Interviewer: What chemical problem does this site on the bacterial thiamine biosynthesis protein ThiS pose?

Designer: Its strands and loops mix greasy side chains with charged ones and exposed backbone, so an antibody must cover hydrophobic surface without stranding polar groups. Every structure and outcome here is a prediction, with no measured affinity behind it.

Interviewer: The target sequence is: MQNAIKIHVNGEARTCRSGATVSDLLTELDIKTERVAVELNLEILDRAALGQRQIKDGDRVEIMSFIGGGSF

The starting antibody Fv, numbered sequentially along each chain, is: VH: EVQLQQSGPELVKPGASVKISCKASGYTFKYHATHWVKQSHGKSLEWVGYTFLILGLIGYNQKFKSKATLTLDNSSRTAYMELRSLTSEDSAVYYCVRNDNLYPLDGTFYWGQGTTLTVSS VL: DIKMTQSPSSMYASLGERVTITCKASQGIGNYLSWFQQKPGKSPKTLIYRASNLKDGVPSRFSGSGSGQDYSLTISSLEYEDMGIYYCLQSDDVPATFGAGTKLELK

Here is the predicted structure of the unmutated complex.
């Protein structure tokens, strides 16, 4: 059973399942993690944290793509 | 509306330095990289480098690393490019360019009006 | 550095003609390719982002296609206002690099 939570992604309201990680959100959006940086509630996440950080109801996520991908 | 207002044209002597400004409006400055591009005689475009405030990134094309210094001032939403030790080869139009980095819009570039630099002996 | 080979360097075309301009990257660039149009004395304008996405306000006669290393810009029916220089840019890796440009002139 998956409960839905409400979040904001790049300023727009969306739903995702309770217990989803940031990496799960990126997969749902068909976004490759090596091409983006993520700000969760004003905190820039290290790339290693994307698979560990769980999304909570009301979270604000900004997804940015950038040249080079790099070590984020 | 996204706008990039660059400082006016510069006529300078060889050996001098110049600092070109680029004031941004119409977007959240910290979420978007500011790039600088050199255009020589209305033809070749060369990427100089970028600043990306929220990620703490400054990147240079190696070709320009000894020529250009890129800085920014978040409070005034202004990016700067300083060019030093000017020669006639530095005469060009220089653009600041905002990339829309919020996914999926990356690659949507917004160009300033350009700043003409003339280095004259 | 990723080399962008843009073809042709210049071309003549008639009003109403279908025009195709190509860019080949020296390695795959993951569709991080933009197309720009520049008119004399003006700043470049973005036409296409992410290889195939039409920027808002750009006429629908423009389209982009391709993947991997090979990309194309097509104008389905040339109009007088389409004269100018066209550039591609890869933004996949640092340094970002431009094609040498294609000058499009009226026949």
């Amino acid at each position: 059973m998956q409960n839905a939570i409400k979040i904001h992604v790049n300023g727009e309201a969306r739903t995702c399942r309770s217990g989803a990680t940031v990496s799960d959100l990126l997969t749902e959006l068909d976004i490759k993690t090596e091409r983006v940086a993520v700000e969760l509630n004003l905190e820039i996440l290290d790339r290693a944290a994307l698979g560990q950080r769980q999304i909570k109801d009301g979270d604000r996520v900004e997804i940015m793509s950038f040249i080079g991908g790099g070590s984020f | 509306e996204v706008q990039l207002q660059q400082s006016g044209p510069e006529l300078v002597k060889p050996g001098a330095s110049v600092k070109i400004s680029c004031k941004a409006s119409g977007y959240t400055f910290k979420y978007h990289a500011t790039h600088w591009v050199k255009q020589s005689h209305g033809k070749s475009l060369e990427w100089v480098g970028y600043t990306f405030l929220i990620l703490g990134l400054i990147g240079y094309n190696q070709k320009f690393k000894s020529k250009a210094t890129l800085t920014l001032d978040n409070s005034s939403r202004t990016a700067y490019m300083e060019l030093r030790s000017l020669t006639s080869e530095d005469s060009a139009v220089y653009y600041c360019v905002r990339n829309d980095n919020l996914y999926p819009l990356d690659g949507t570039f917004y160009w300033g009006q350009g700043t003409t630099l003339t280095v004259s002996s | 550095d990723i080399k962008m080979t843009q073809s042709p360097s210049s071309m003549y075309a008639s009003l109403g003609e279908r025009v195709t301009i190509t860019c080949k990257a020296s390695q795959g660039i993951g569709n991080y390719l933009s197309w720009f149009q520049q008119k004399p004395g003006k700043s470049p304008k973005t036409l296409i982002y992410r290889a195939s996405n039409l920027k808002d306000g750009v006429p629908s006669r423009f389209s982009g296609s391709g993947s991997g290393q090979d990309y194309s810009l097509t104008i389905s029916s040339l109009e007088y206002e389409d004269m100018g220089i066209y550039y591609c840019l890869q933004s996949d890796d640092v340094p970002a690099t431009f094609g040498a440009g294609t000058k499009l002139e009226l026949k």

What affinity change is expected from heavy-chain alanine 33 to aspartate with isoleucine 54 to leucine?

Designer: None to speak of, so the starting design remains our template. Leu54 lies against target Ile44 and Met64, as isoleucine does, and position 33 makes no lasting contact either way. Nearby, heavy-chain Tyr50 reaches target Ile67 while heavy-chain His35 and light-chain Ser91 let go of it.

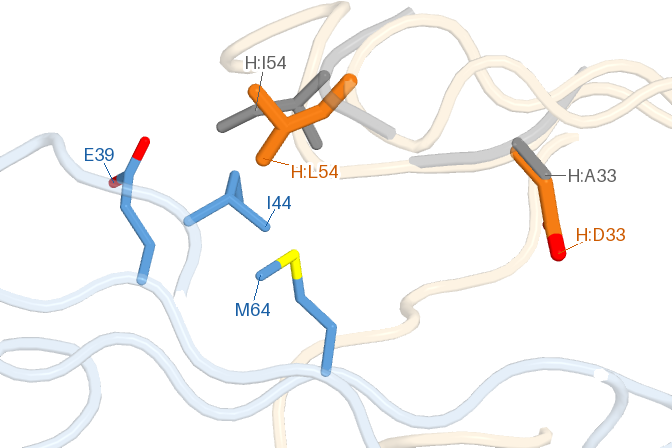
Heavy-chain isoleucine 54 to leucine and alanine 33 to aspartate, with old side chains gray, new ones orange, and target Glu39, Ile44 and Met64 blue. In every panel, a dashed line is a polar contact in that particular model; the description keeps to bonds found in a majority of the models.

Interviewer: Does heavy-chain asparagine 101 to tyrosine with tyrosine 103 to leucine damage the interface?

Designer: No, predicted binding holds, and the template stays. These CDR-H3 residues give up hydrogen bonds to target Ser65 and Ile63. In exchange, Tyr101 takes over bonding to target Asn10, and Leu103 nestles against target Leu29 and Ile31, which may compensate.

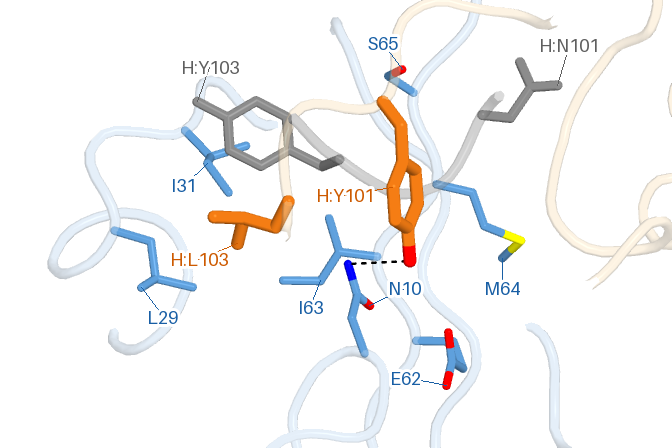
Heavy-chain asparagine 101 to tyrosine and tyrosine 103 to leucine near target Asn10, Leu29, Ile31 and Ser65.

Interviewer: Heavy-chain asparagine 101 to glycine with light-chain glycine 30 to alanine: good or bad for binding?

Designer: Neither; modelled binding is steady, and neither is kept. Gly101 loses the hydrogen bonds to target Ser65, Ala30 only grazes target Lys32, and light-chain Asp92 loses its backbone bond to target Gly68. The contacts don't explain why this costs so little.

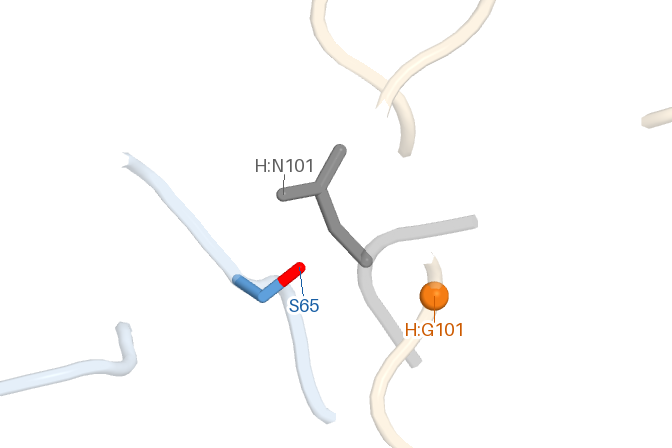
Heavy-chain asparagine 101 to glycine beside target Ser65, with the old binder laid onto the new pose.

Interviewer: What is expected from heavy-chain tyrosine 31 to phenylalanine with light-chain aspartate 92 to serine?

Designer: A decrease in predicted affinity, so both are dropped. In the template, Tyr31 hydrogen-bonds to target Glu39 and Asp92 forms a salt bridge with target Arg35. Removing the hydroxyl and the charge plausibly loosens both anchors, but the variant's placement is too uncertain to show its contacts.

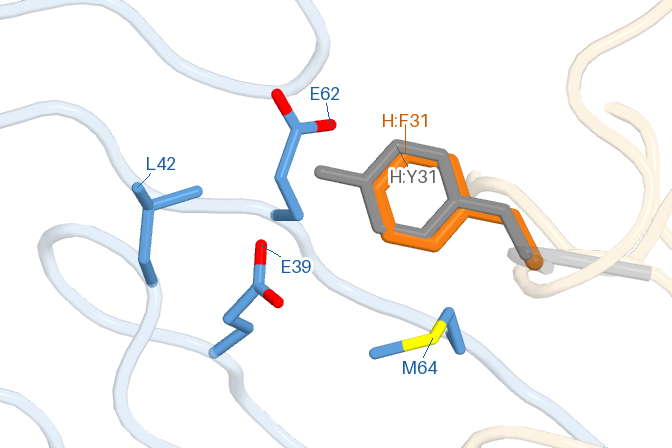
Heavy-chain tyrosine 31 to phenylalanine near target Glu39, Glu62 and Met64.

Interviewer: Would light-chain serine 91 to alanine with alanine 96 to leucine harm the interface?

Designer: No, it likely benefits binding, and this becomes the template. In CDR-L3, Ala91 keeps serine's contact with target Ile67, while Leu96 presses against that residue where alanine hardly reaches. A more hydrophobic pocket probably suits Ile67, although heavy-chain His35 and light-chain Val94 slip away from it.

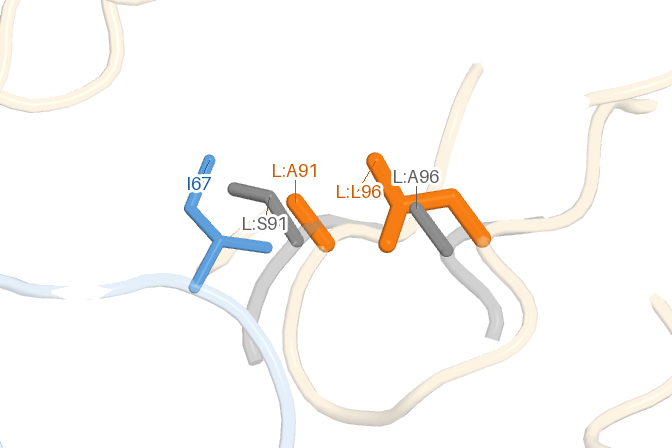
Light-chain serine 91 to alanine and alanine 96 to leucine around target Ile67.

Interviewer: Is heavy-chain aspartate 106 to proline with light-chain asparagine 31 to aspartate a good idea?

Designer: It makes little predicted difference, so the template stands. Pro106 still rests on target Ser65 but cannot keep aspartate's hydrogen bond, and light-chain position 31 stays clear of the target. Heavy-chain Tyr103 gains packing against target Val36, Ile63 and Met64 while losing a bond to the Leu29 backbone, perhaps an even trade.

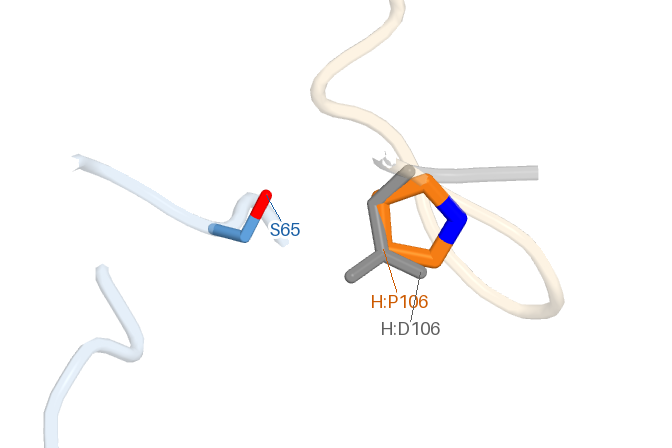
Heavy-chain aspartate 106 to proline beside target Ser65.

Interviewer: On this template, what is expected from heavy-chain alanine 33 to aspartate with isoleucine 54 to leucine?

Designer: An increase in predicted affinity, and both are carried forward. Leu54 keeps the contacts with target Ile44 and Met64, and Asp33 just brushes Ile67, which hardly explains the gain. The same pair is neutral on the starting design, so its value seems to depend on the light-chain substitutions.

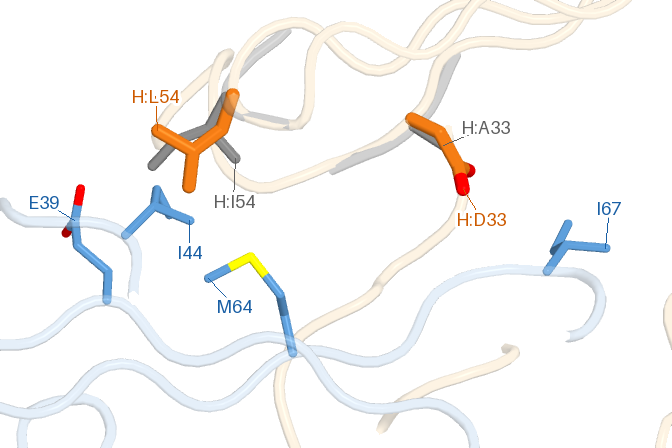
Heavy-chain isoleucine 54 to leucine and alanine 33 to aspartate near target Ile44, Met64 and Ile67.

Interviewer: Does heavy-chain asparagine 101 to phenylalanine, with light-chain aspartate 93 to serine and valine 94 to alanine, damage the interface?

Designer: Yes, predicted binding suffers badly, and the template is unchanged. Asn101 hydrogen-bonds to target Ser65, while Asp93 and Val94 skim target Ile67. No reliable arrangement emerges for the variant. Since tyrosine and glycine are tolerated at 101 in earlier variants, neither bulk nor losing asparagine is a sufficient explanation.

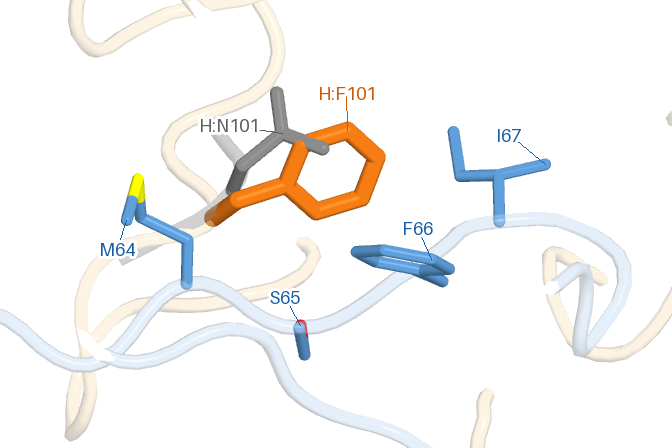
Heavy-chain asparagine 101 to phenylalanine near target Met64, Ser65, Phe66 and Ile67.

Interviewer: Heavy-chain leucine 54 to valine and aspartate 106 to proline, with light-chain asparagine 31 to aspartate: good or bad?

Designer: Good; predicted affinity rises, giving a new template. Val54 still covers target Ile44 and Met64, Pro106 sits on Ser65, and Asp31 remains out of contact. Heavy-chain Leu55 regains target Ile44, and light-chain Asp92 bonds to the Gly68 backbone. The smaller valine may let its neighbour settle, but it is never tested alone.

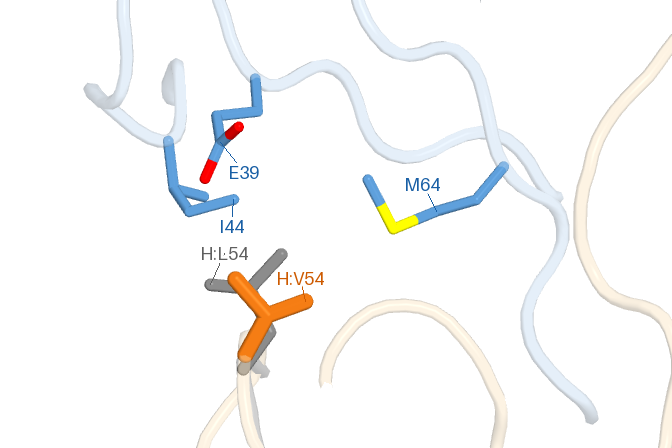
Heavy-chain leucine 54 to valine near target Ile44 and Met64.

Interviewer: What is expected from heavy-chain tyrosine 31 and phenylalanine 52 both to histidine, with light-chain aspartate 92 to threonine?

Designer: A large predicted decrease, so none is kept. His31 still hydrogen-bonds to target Glu39, but His52 loses Phe66 and scarcely meets Met64. Thr92 offers target Arg35 a hydrogen bond in place of a salt bridge, and heavy-chain Lys30 loses its salt bridge to Glu39. Thinner hydrophobic cover and lost charge pairing may both contribute.

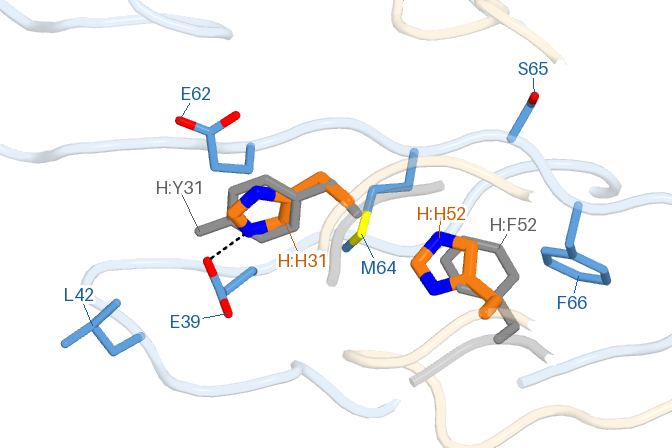
Heavy-chain tyrosine 31 and phenylalanine 52 to histidine near target Glu39, Met64 and Phe66.

Interviewer: Would heavy-chain leucine 55 to glutamate, leucine 102 to phenylalanine and proline 106 to asparagine harm the interface?

Designer: Yes, modelled binding falls sharply, and the template stays. Leu55, in CDR-H2, fills a patch formed by target Ala37, Ile44, Phe66 and Phe72; glutamate retains only Ala37. A charge on that greasy surface is a likely culprit, since Phe102 adds contact with target Glu62 and Asn106 keeps Ser65.

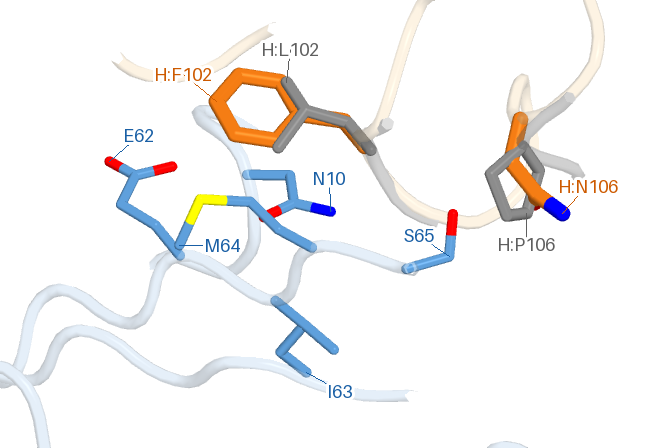
Heavy-chain leucine 102 to phenylalanine and proline 106 to asparagine near target Asn10, Glu62, Met64 and Ser65.

Interviewer: Is heavy-chain aspartate 33 to glutamate with asparagine 101 to serine a good idea?

Designer: No, predicted binding drops, so both are discarded. The longer Glu33 reaches target Ile67 and bonds to its backbone, but Ser101 keeps only the backbone-to-backbone bond with Ser65, and light-chain Asp92 loses target Gly68. Placing a carboxylate against isoleucine may cost more than the new bond repays.

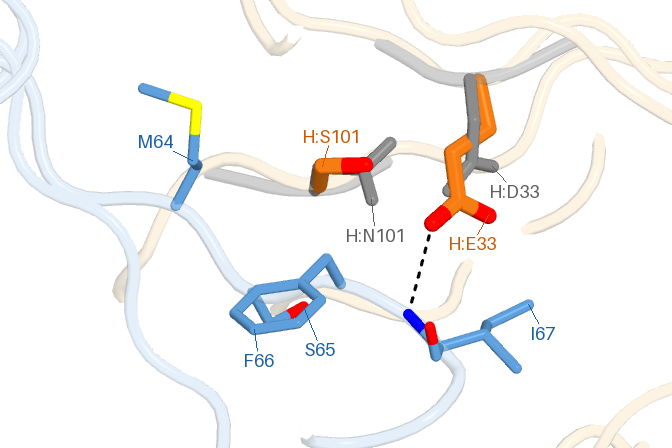
Heavy-chain asparagine 101 to serine and aspartate 33 to glutamate near target Ser65 and Ile67.

Interviewer: What is expected from heavy-chain tyrosine 31 and leucine 55 both to phenylalanine, with light-chain valine 94 to leucine?

Designer: A steep decrease in predicted affinity; the template stands. Phe31 keeps its packing but cannot hydrogen-bond to target Glu39, Phe55 trades target Phe66 for Met64, and Leu94 gains Ile67. The extra hydrophobic bulk apparently cannot make up for a missing hydroxyl or a changed fit.

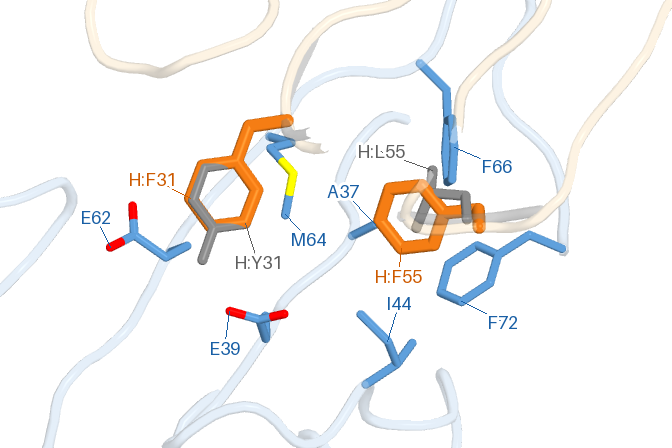
Heavy-chain leucine 55 and tyrosine 31 to phenylalanine near target Glu39, Ile44, Met64 and Phe66.

Interviewer: Does heavy-chain leucine 55 to alanine with light-chain tyrosine 32 to tryptophan damage the interface?

Designer: Yes, binding likely suffers, and neither is kept. Ala55 is too short to reach leucine's hydrophobic patch, whereas Trp32 lies against target Arg35 as tyrosine does. The vacated patch is the more probable cause.

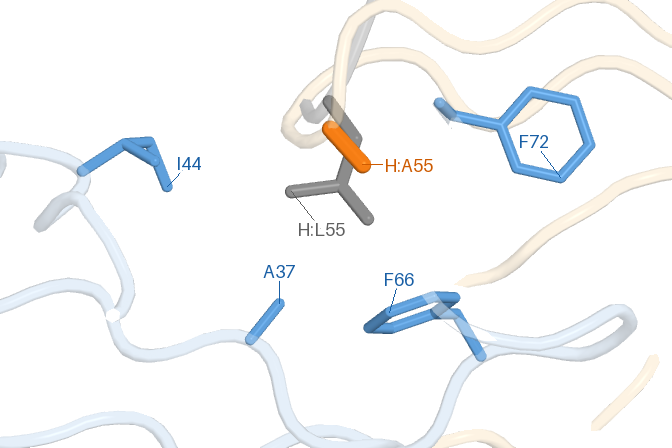
Heavy-chain leucine 55 to alanine facing target Ala37, Ile44, Phe66 and Phe72.

Interviewer: Heavy-chain phenylalanine 52 to valine, leucine 57 to methionine and proline 106 to leucine: good or bad?

Designer: Bad; predicted binding weakens, so the template is retained. Val52 loses target Met64, and Met57 loses a faint touch on Phe72. Leu106 spreads onto target Phe66 and Ile67, but heavy-chain Leu55 leaves Ala37 and Ile44, suggesting that new packing comes at the expense of old.

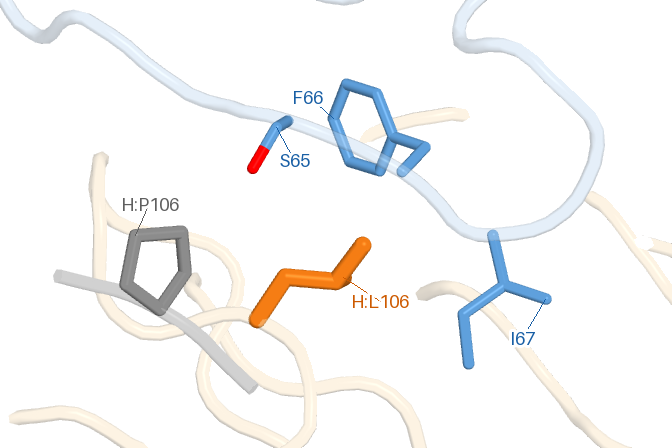
Heavy-chain proline 106 to leucine near target Ser65, Phe66 and Ile67, with the old binder laid onto the new pose.

Interviewer: Which design is best overall?

Designer: The current template, predicted to bind far better than the start, with a confidently modelled interface. It carries heavy-chain Asp33, Val54 and Pro106, and light-chain Asp31, Ala91 and Leu96.

Its sequence is: VH: EVQLQQSGPELVKPGASVKISCKASGYTFKYHDTHWVKQSHGKSLEWVGYTFLVLGLIGYNQKFKSKATLTLDNSSRTAYMELRSLTSEDSAVYYCVRNDNLYPLPGTFYWGQGTTLTVSS VL: DIKMTQSPSSMYASLGERVTITCKASQGIGDYLSWFQQKPGKSPKTLIYRASNLKDGVPSRFSGSGSGQDYSLTISSLEYEDMGIYYCLQADDVPLTFGAGTKLELK

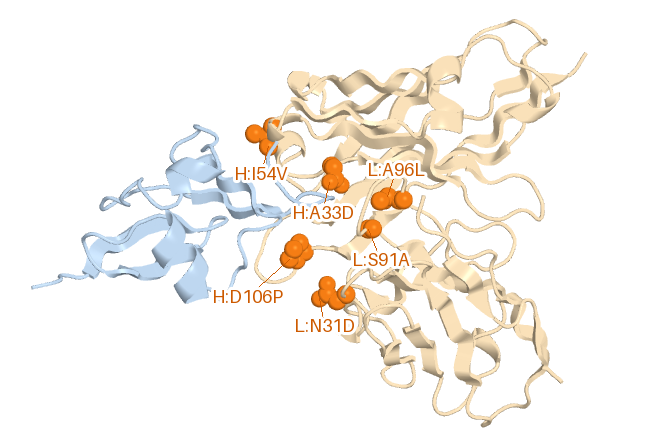
The final complex, with the target pale blue, the binder pale orange, and side chains that differ from the start as orange spheres.

Interviewer: What does this target want from a binder?

Designer: The predictions favor a fitted hydrophobic centre with polar anchors, though substitutions come in groups, so individual roles are inferred. Heavy-chain Phe52, Val54 and Leu55 supply an aromatic ring and branched aliphatic side chains for target Ile44, Met64 and Phe66, while light-chain Leu96 covers Ile67. Heavy-chain Lys30 and Tyr31 give target Glu39 a positive charge and a hydroxyl, and light-chain Asp92 gives Arg35 a negative charge. Heavy-chain Asn101 and Tyr103 bond along target Ile63 and Ser65, though some replacements there are tolerated.

The predictions argue against losing the hydroxyl at heavy-chain 31, the charge at light-chain 92 or the phenyl ring at heavy-chain 52, and against making heavy-chain 55 charged, tiny or aromatic.